# Side-chain replacements in a minibinder against a Streptomyces SUKH-4 immunity protein

The binder covered a mixed surface of its target, a SUKH-4 immunity protein from Streptomyces. This surface comprised an acidic loop, parts of neighbouring helices and loops, and a tryptophan-bearing C-terminal tail. The 63-residue minibinder met it mainly through its second helix. All structures and binding outcomes described here were computed, and none was measured.

Target sequence: MLFELSREEMISSLGEGAIFVAPAGSLGDAPDDSPSAQVLLSVGIPTGAFQPQKRMDSGRFPLVDDKIDLAGYEAPPGCEAWVVFGWIPQTHLALDPKTGKVHGFSENGGLVQDLHTDISSLAYLAFALHRLLKEFDWSDDEENEEDDFERLAESLDGIRAFVEERDPLPFSGNSVWPAVLDDMAAGMWS

Starting binder sequence: PEKTLEEMFALTKKAAEKVEEERGLTSGQYKNAFSYIAFQVFYANLQLTEEELIEAIKEFLDQ

Here is the predicted structure of the unmutated complex.
Amino acid sequence: MLFELSREEMISSLGEGAIFVAPAGSLGDAPDDSPSAQVLLSVGIPTGAFQPQKRMDSGRFPLVDDKIDLAGYEAPPGCEAWVVFGWIPQTHLALDPKTGKVHGFSENGGLVQDLHTDISSLAYLAFALHRLLKEFDWSDDEENEEDDFERLAESLDGIRAFVEERDPLPFSGNSVWPAVLDDMAAGMWS
Amino acid sequence: PEKTLEEMFALTKKAAEKVEEERGLTSGQYKNAFSYIAFQVFYANLQLTEEELIEAIKEFLDQ
């Protein structure tokens, strides 16, 4: 597992309702003992920027072949059997069960993204972002607003650096994550 | 039909202002609660009523 995660720590920080754990059997015939499967089926993934695929037929996640029109994508052979387990902004997430890698299918089509080496990388980033925004202490004084945004950007840069040091994929040139963090740093939701 | 992002932000701001008035929130408390819920509206496509947003804001502040 590329990142060490504690389910108990995540629950203590965010509450159990913010942590998604997939039901047993949701990976179908795919291996359930990989690092990615262990996070998805046991440890859990914090919600927020990540949203889980909750609708399942027969208790199984949909496959890319079932959910995504591949005509708009430059996608590797065999991707039709990948497991669609959720989404992040503008991007469907698919697990390759053979490699444990997380791929992204942008709603705008194009090159399929290599987003995370395994789901522990996704879960850590989702945890760090959610915890940061929950715990961030905005000052009471409007004249300190520029300083507040600088503190937020510094915290986001720290999260990015920690993740990049361990997983080269999430902040690579073919990833949605840099834009997501830039939007957070700029307060684009306000 | 789903509310647009602009409609959801406006609704979130309205809900946060009602809690601010009801509880006498400081500027920092208001910003903390609004920013956290607005983050979820923006990134998670959160679709809630005004009353559900008021509850979410209060739950955030009470923890």
């Amino acid at each position: 597992m590329l990142f060490e995660l504690s389910r108990e720590e995540m629950i203590s920080s965010l509450g159990e309702g913010a942590i998604f754990v997939a039901p047993a059997g949701s990976l179908g015939d795919a291996p359930d003992d990989s690092p990615s499967a262990q996070v998805l089926l046991s440890v859990g993934i914090p919600t927020g920027a990540f949203q889980p695929q909750k609708r399942m037929d027969s208790g199984r996640f949909p496959l890319v072949d079932d959910k995504i029109d591949l005509a708009g994508y430059e996608a590797p052979p065999g991707c039709e059997a990948w497991v669609v387990f959720g989404w992040i902004p503008q991007t469907h997430l698919a697990l390759d069960p053979k490699t444990g890698k997380v791929h992204g299918f942008s709603e705008n089509g194009g090159l399929v993204q290599d987003l995370h080496t395994d789901i522990s990388s996704l879960a850590y980033l989702a945890f760090a972002l959610h915890r940061l925004l929950k715990e961030f202490d905005w000052s009471d004084d409007e004249e300190n607003e520029e300083d507040d945004f600088e503190r937020l950007a510094e915290s986001l840069d720290g999260i990015r650096a920690f993740v990049e040091e361990r997983d080269p994929l999430p902040f690579s040139g073919n990833s949605v994550w840099p834009a997501v963090l830039d939007d957070m740093a700029a307060g684009m939701w306000s | 039909p789903e509310k647009t992002l602009e409609e959801m932000f406006a609704l979130t701001k309205k809900a946060a202002e009602k809690v601010e008035e009801e509880r006498g929130l400081t500027s920092g408390q208001y910003k903390n609660a609004f920013s956290y819920i607005a983050f979820q509206v923006f990134y998670a496509n959160l679709q809630l009523t005004e009353e559900e947003l008021i509850e979410a804001i209060k739950e955030f502040l009470d923890q």

Each candidate was made from the best design up to that point, termed the parent, and compared with it. All replacements were in the binder.

## The start of helix 2 and the acidic loop

When the binder took on Ser27Tyr, its predicted engagement with the target was greatly enhanced. Serine had rested against target Asp140; tyrosine kept that contact, reached Glu142 and hydrogen-bonded to Glu145. Binder Lys31 also gained a salt bridge to target Glu145. A broad ring tipped with a hydroxyl probably suited this loop by offering both packing and a hydrogen-bond donor. This candidate became the parent.

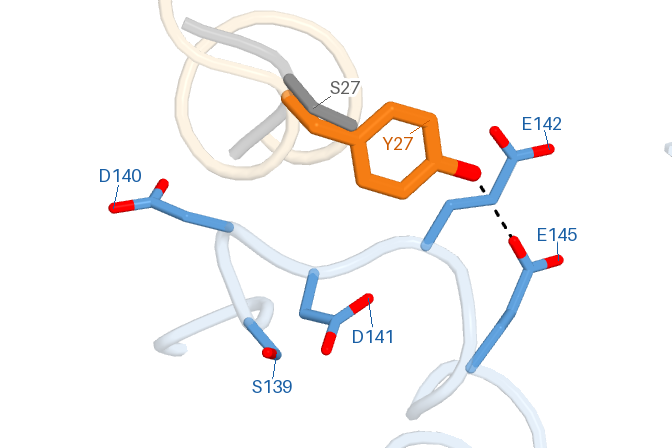
Ser27Tyr beside target Asp140, Glu142 and Glu145, with the old side chain in gray, the new one in orange and target residues in blue. The close-ups each come from a single predicted structure, whose polar contacts are dashed; only those that persist from model to model count as bonds in the text.

With Tyr27Lys, predicted binding went down. Lysine still lay against target Asp140 and Glu142 and formed a salt bridge with the latter, but the hydrogen bond to Glu145 was gone. Complementary charge apparently could not make up for the ring and its hydroxyl.

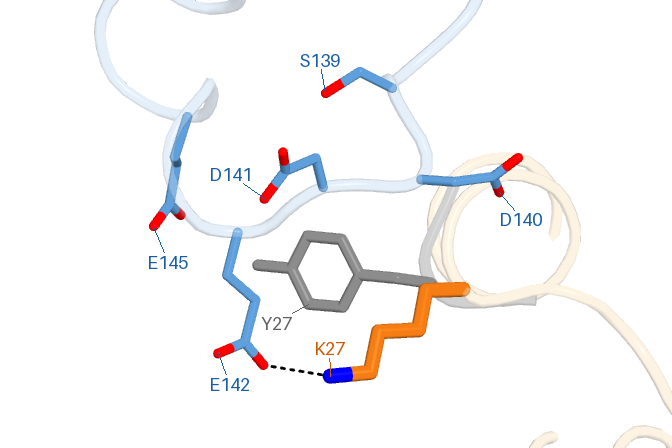
Tyr27Lys beside target Asp140, Glu142 and Glu145.

Tyr27Glu rendered the modelled binder far less adherent to the target. Glutamate kept the contacts with target Asp140 and Glu142 but brought a like charge close to Glu142, and target Glu145 lost its bonds to binder positions 27 and 31. Repulsion probably compounded the loss of the ring. Tyr27 was retained.

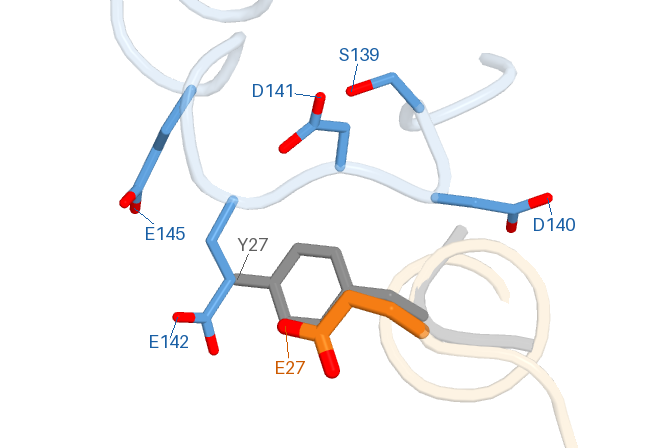
Tyr27Glu beside target Asp140, Glu142 and Glu145.

Against the target, the candidate carrying Tyr27Phe and Phe34Asp was predicted to perform far worse than the parent. It could not be placed reliably, so its contacts were unknown. The replacements removed the hydroxyl that had bonded to target Glu145 and put a charge where binder Phe34 had met target Trp189; either could have been responsible.

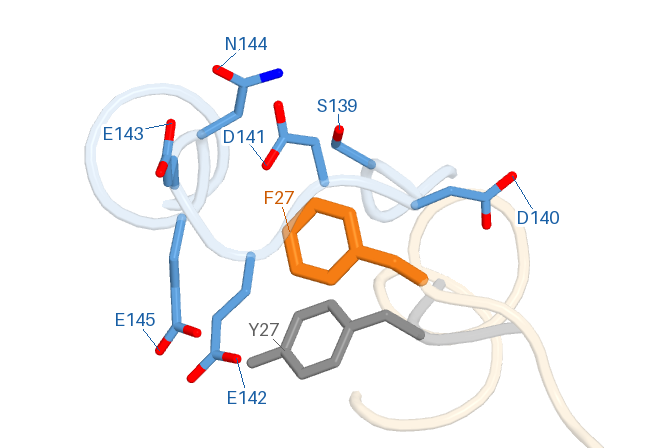
Tyr27Phe, with the candidate laid onto the parent's pose, beside target residues Ser139 to Glu145.

## Around the target's C-terminal tail

Once Phe9Leu was made, the binder was expected to grip the target more tightly than the parent did. In helix 1, phenylalanine had touched target Met188 and Trp189, whereas leucine met only Trp189. Binder Asn32 gained hydrogen bonds to target Asp137 and the Trp138 backbone, and binder Ser35 bonded to Trp138. The smaller side chain may have let helix 2 settle more favorably. This candidate, carrying Leu9 and Tyr27, became the parent.

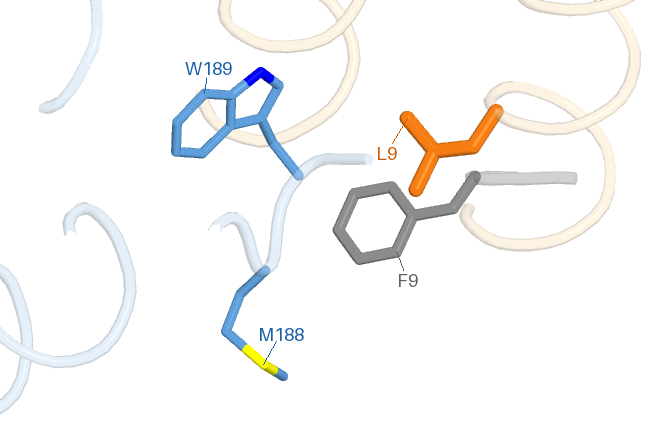
Phe9Leu beside target Met188 and Trp189.

Within the binder, Ala38Leu and Ala44Ser together sharply decreased predicted affinity. Both alanines had only grazed the target. Leu38 now pressed on target Trp189 and Ser190, and Ser44 hydrogen-bonded to target Gln51 and the Gly48 backbone. Binder Leu9 and Phe39, however, lost contact with Trp189. Crowding there was plausible, although the replacements were not tested separately.

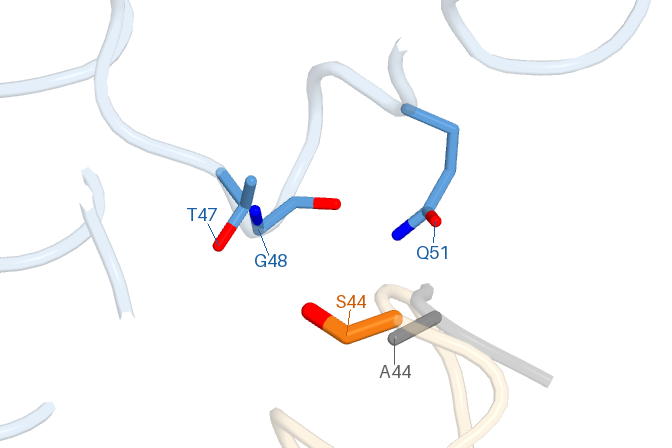
Ala44Ser beside target Thr47, Gly48 and Gln51.

## Along the contact face of helix 2

When the binder took on Gly28His and Phe39Leu, its predicted engagement was severely impaired. The Gly28 backbone had bonded to target Asp140; histidine instead bonded to Asp137 and the Trp138 backbone, and binder Thr26 also lost its bond to Asp140. Leu39 kept target Leu133 and Trp189 but no longer reached Gly48 or His130. Either the rearranged loop contacts or the reduced packing could have contributed.

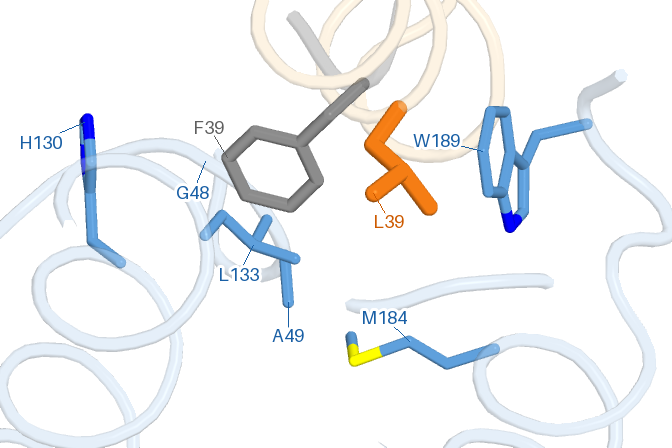
Phe39Leu among target Gly48, His130, Leu133, Met184 and Trp189.

With Thr26Ser and Tyr27Asp, computed binding fell steeply. Serine preserved the hydrogen bond from position 26 to target Asp140, while aspartate touched Asp140 but lacked tyrosine's contact with Glu142. The result resembled that of Tyr27Glu and suggested that an acid was poorly suited to this loop, though a contribution from Thr26Ser could not be excluded.

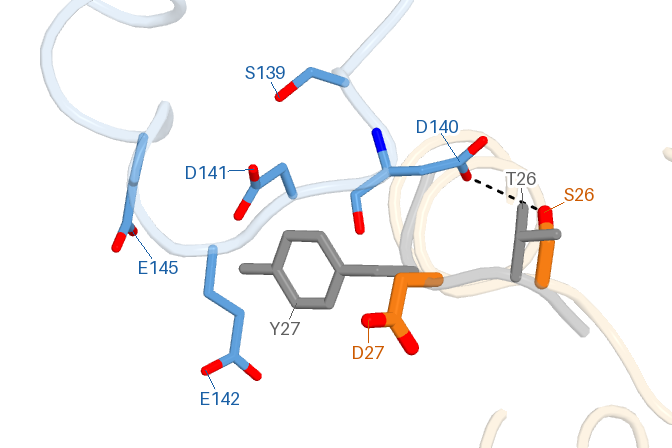
Thr26Ser and Tyr27Asp beside target Asp140, Glu142 and Glu145.

Lys31Ala left the binder with much weaker predicted attachment to the target. Both lysine and alanine contacted target Trp138, so the contacts did not readily explain the result. Lysine's long chain may have covered the indole more fully, and its positive charge may have complemented the nearby acidic loop.

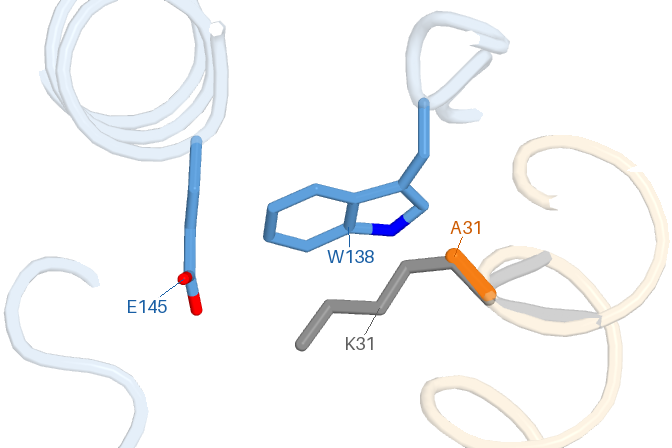
Lys31Ala beside target Trp138 and Glu145.

The Gln40Asp candidate was predicted to perform worse against the target than the parent. Glutamine had brushed target His130, and aspartate made similarly faint contact with target Thr47, Gly48 and His130. Farther along the helix, binder Asn32 traded its bonds to target Asp137 and Trp138 for bonds to the Leu133 and Lys134 backbone, and binder Ser35 lost its bond to Trp138. The effect may therefore have been indirect.

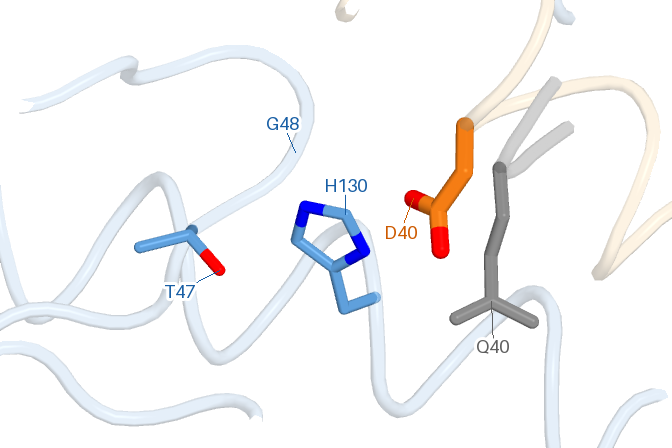
Gln40Asp beside target Thr47, Gly48 and His130.

Once Ser35Leu was made, the modelled binder held the target more loosely than the parent did. Serine had both touched and hydrogen-bonded to target Trp138. Leucine spread across Trp138, Trp189 and Ser190 but could not supply that side-chain bond, and binder Asn32 lost its bond to target Asp137. A small hydroxyl seemed more useful here than added nonpolar surface.

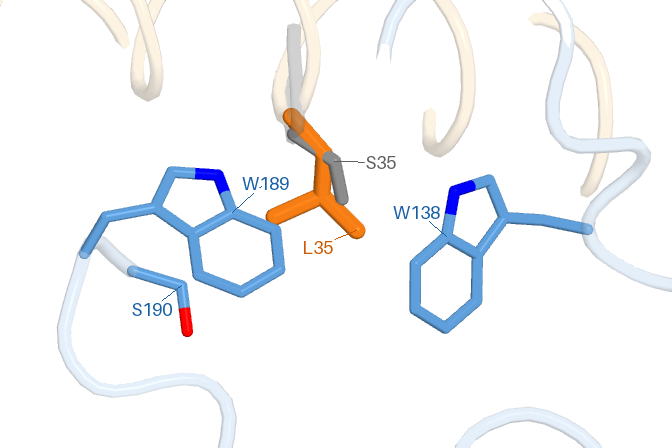
Ser35Leu beside target Trp138, Trp189 and Ser190.

The Gly28Asn replacement decreased the binder's computed affinity. Like histidine before it, asparagine bonded to target Asp137 and the Trp138 backbone, while the bonds from binder positions 26 and 28 to target Asp140 disappeared. This shared pattern suggested that glycine, having no side chain, allowed Asp140 to approach the start of the helix, where backbone amides can hold a carboxylate.

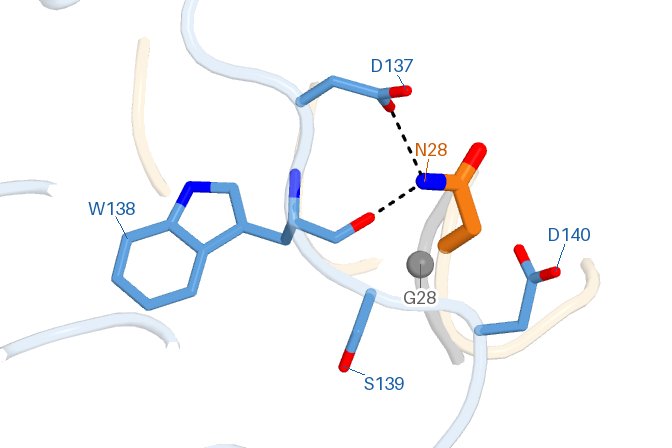
Gly28Asn beside target Asp137, Trp138, Ser139 and Asp140.

## The far end of helix 2 and the nonpolar patch

When the binder took on Ala38Ile and Phe60Gln, its expected engagement was strongly impaired. Isoleucine made fuller contact with target Trp189 than alanine had. In helix 3, Gln60 replaced a glancing contact with target Lys134 by a hydrogen bond to its backbone. Meanwhile binder Leu9 left Trp189, and binder Ser35 lost its bonds to target Trp138 and Trp189. Bulk at position 38 was again a possible cause, but was not isolated.

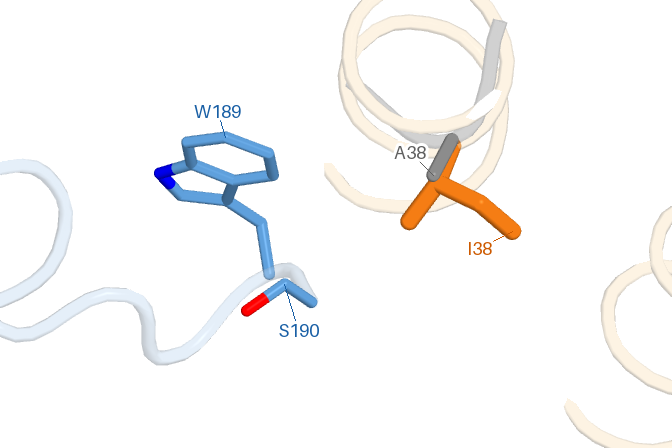
Ala38Ile beside target Trp189 and Ser190.

With Phe39Leu and Tyr43Phe, predicted binding stayed about the same. Leu39 gave up target Gly48 and His130 but gained Met184. Phe43 retained tyrosine's contacts with target Ala49, Pro89 and Met184 and added Gly48 and Val180. Gains at one position may have offset losses at the other, or both replacements may have been nearly neutral. The parent was kept.

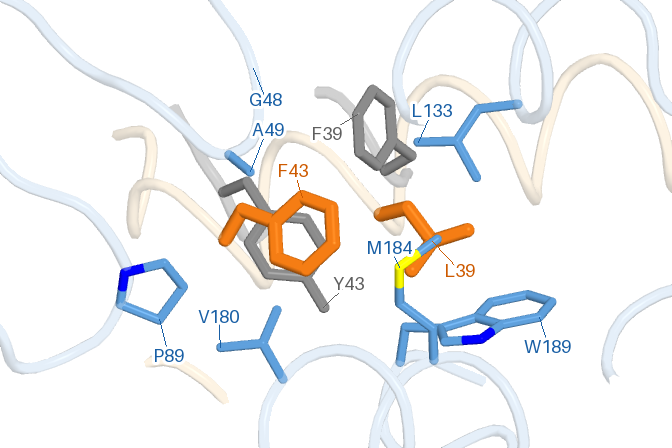
Phe39Leu and Tyr43Phe among target Gly48, Ala49, Pro89, Leu133, Val180, Met184 and Trp189.

Ala38Thr rendered the modelled binder neither appreciably more nor less adherent. Like alanine, threonine only skimmed target Trp189, and it also brushed Ser190. Binder Leu9 lost its contact with Trp189, so that loss alone was unlikely to explain the candidates carrying Leu38 or Ile38. A modest side chain appeared tolerable here, but the replacement was not carried forward.

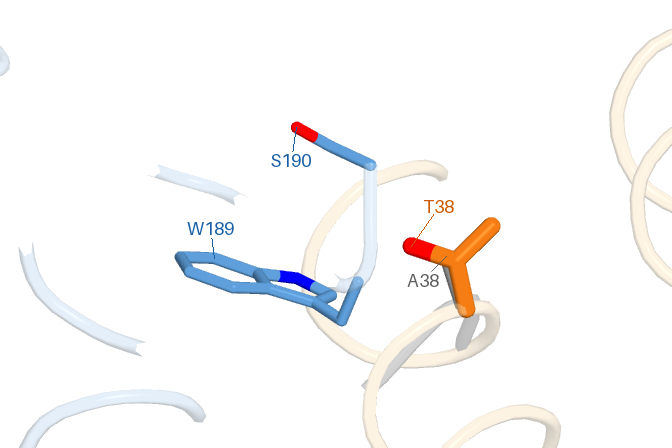
Ala38Thr beside target Trp189 and Ser190.

Against the target, the candidate with Phe34Val and Phe39Val was computed to perform far worse than the parent. Phe34 had rested on target Ser190, whereas Val34 found no consistent partner. Val39 retained target Leu133 and Trp189 but lost Gly48 and His130. Valine is shorter than phenylalanine and less suited to helices, and either property could have mattered at either position.

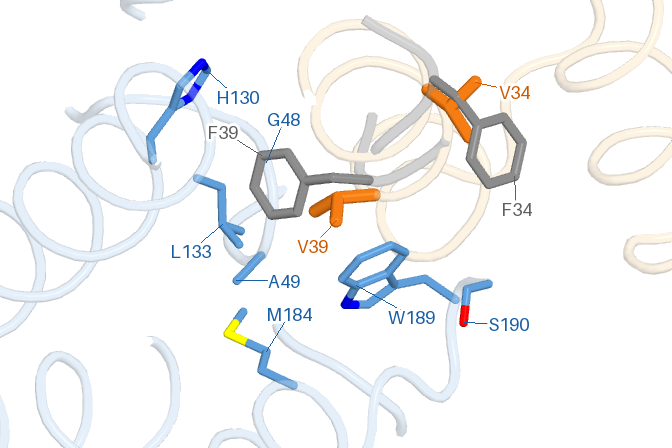
Phe34Val and Phe39Val among target Gly48, His130, Leu133, Trp189 and Ser190.

Once Tyr36Gln and Phe39Val were made, the predicted grip was far looser than the parent's. No dependable bound arrangement emerged, leaving the new contacts unknown. In the parent, Tyr36 had hydrogen-bonded to target His130 and lain against His130 and Lys134, while Phe39 covered target Gly48, His130, Leu133 and Trp189. Removing both rings may have left the middle of the interface unsupported.

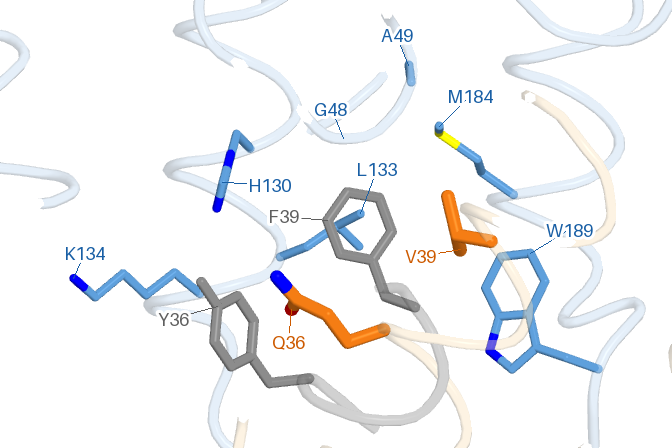
Tyr36Gln and Phe39Val among target Gly48, His130, Leu133, Lys134 and Trp189.

Within the binder, Tyr43Phe and Ala44Gly together increased predicted affinity. Phe43 kept target Ala49, Pro89 and Met184 and added Val180, Asp183 and Trp189. Gly44 lightly touched target Gly48, Gln51 and Trp87, where alanine had grazed only Gln51, and binder Phe39 shifted from target His130 and Trp189 toward Met184. Removing a hydroxyl and a methyl group may have let the helix sit closer to this largely nonpolar patch, although neither replacement was tested alone. Both were carried forward.

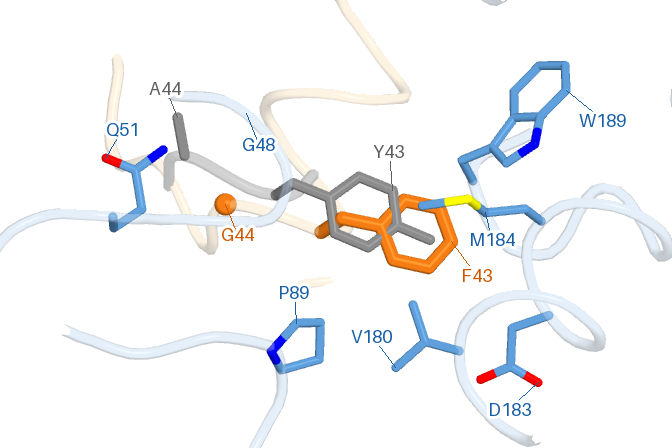
Tyr43Phe and Ala44Gly among target Gly48, Gln51, Pro89, Val180, Asp183, Met184 and Trp189.

## The interface as a whole

The best design overall carried Phe9Leu, Ser27Tyr, Tyr43Phe and Ala44Gly. Its predicted binding was far better than that of the starting binder, and its interface was modelled with confidence.

Final binder sequence: PEKTLEEMLALTKKAAEKVEEERGLTYGQYKNAFSYIAFQVFFGNLQLTEEELIEAIKEFLDQ

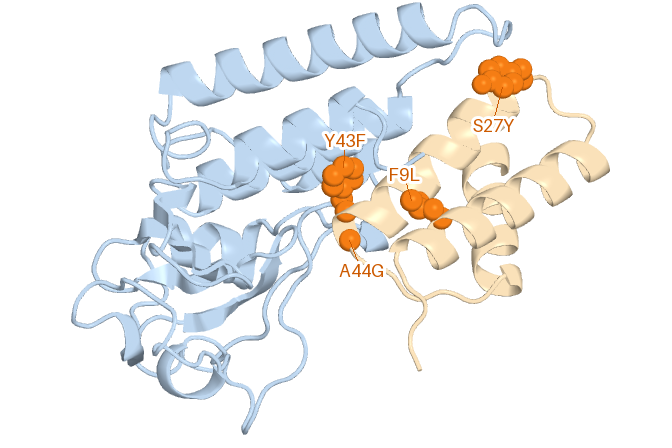
The final complex, with the target in pale blue, the binder in pale orange and the side chains that differ from the start as orange spheres.

At the target's acidic loop, the predictions favored tyrosine at binder position 27, lying along target Asp140 to Glu142 with its hydroxyl within reach of Glu145. They also favored binder Gly28, which together with Thr26 held target Asp140. Around target Trp138, they preferred the binder's long, basic Lys31 and small, hydrogen-bonding Ser35, with Asn32 supplying further polar contacts.

Farther along helix 2, the favored design presented aromatic rings: Tyr36 against target His130 and Lys134, Phe39 against target Leu133 and Met184, and Phe43, paired with Gly44, against target Ala49, Pro89, Val180 and Met184. Leucine at binder position 39 was tolerated alongside Phe43. Beside target Trp189, leucine was preferred to phenylalanine at binder position 9, and alanine or threonine fitted position 38.

The predictions argued against acidic residues at binder positions 27 and 40, lysine in place of Tyr27, a larger residue at 28, truncation of Lys31 and leucine at 35. Less certainly, because the evidence came from paired replacements, they also disfavored bulky side chains at 38, valine at 39 and loss of the rings at 34 and 36.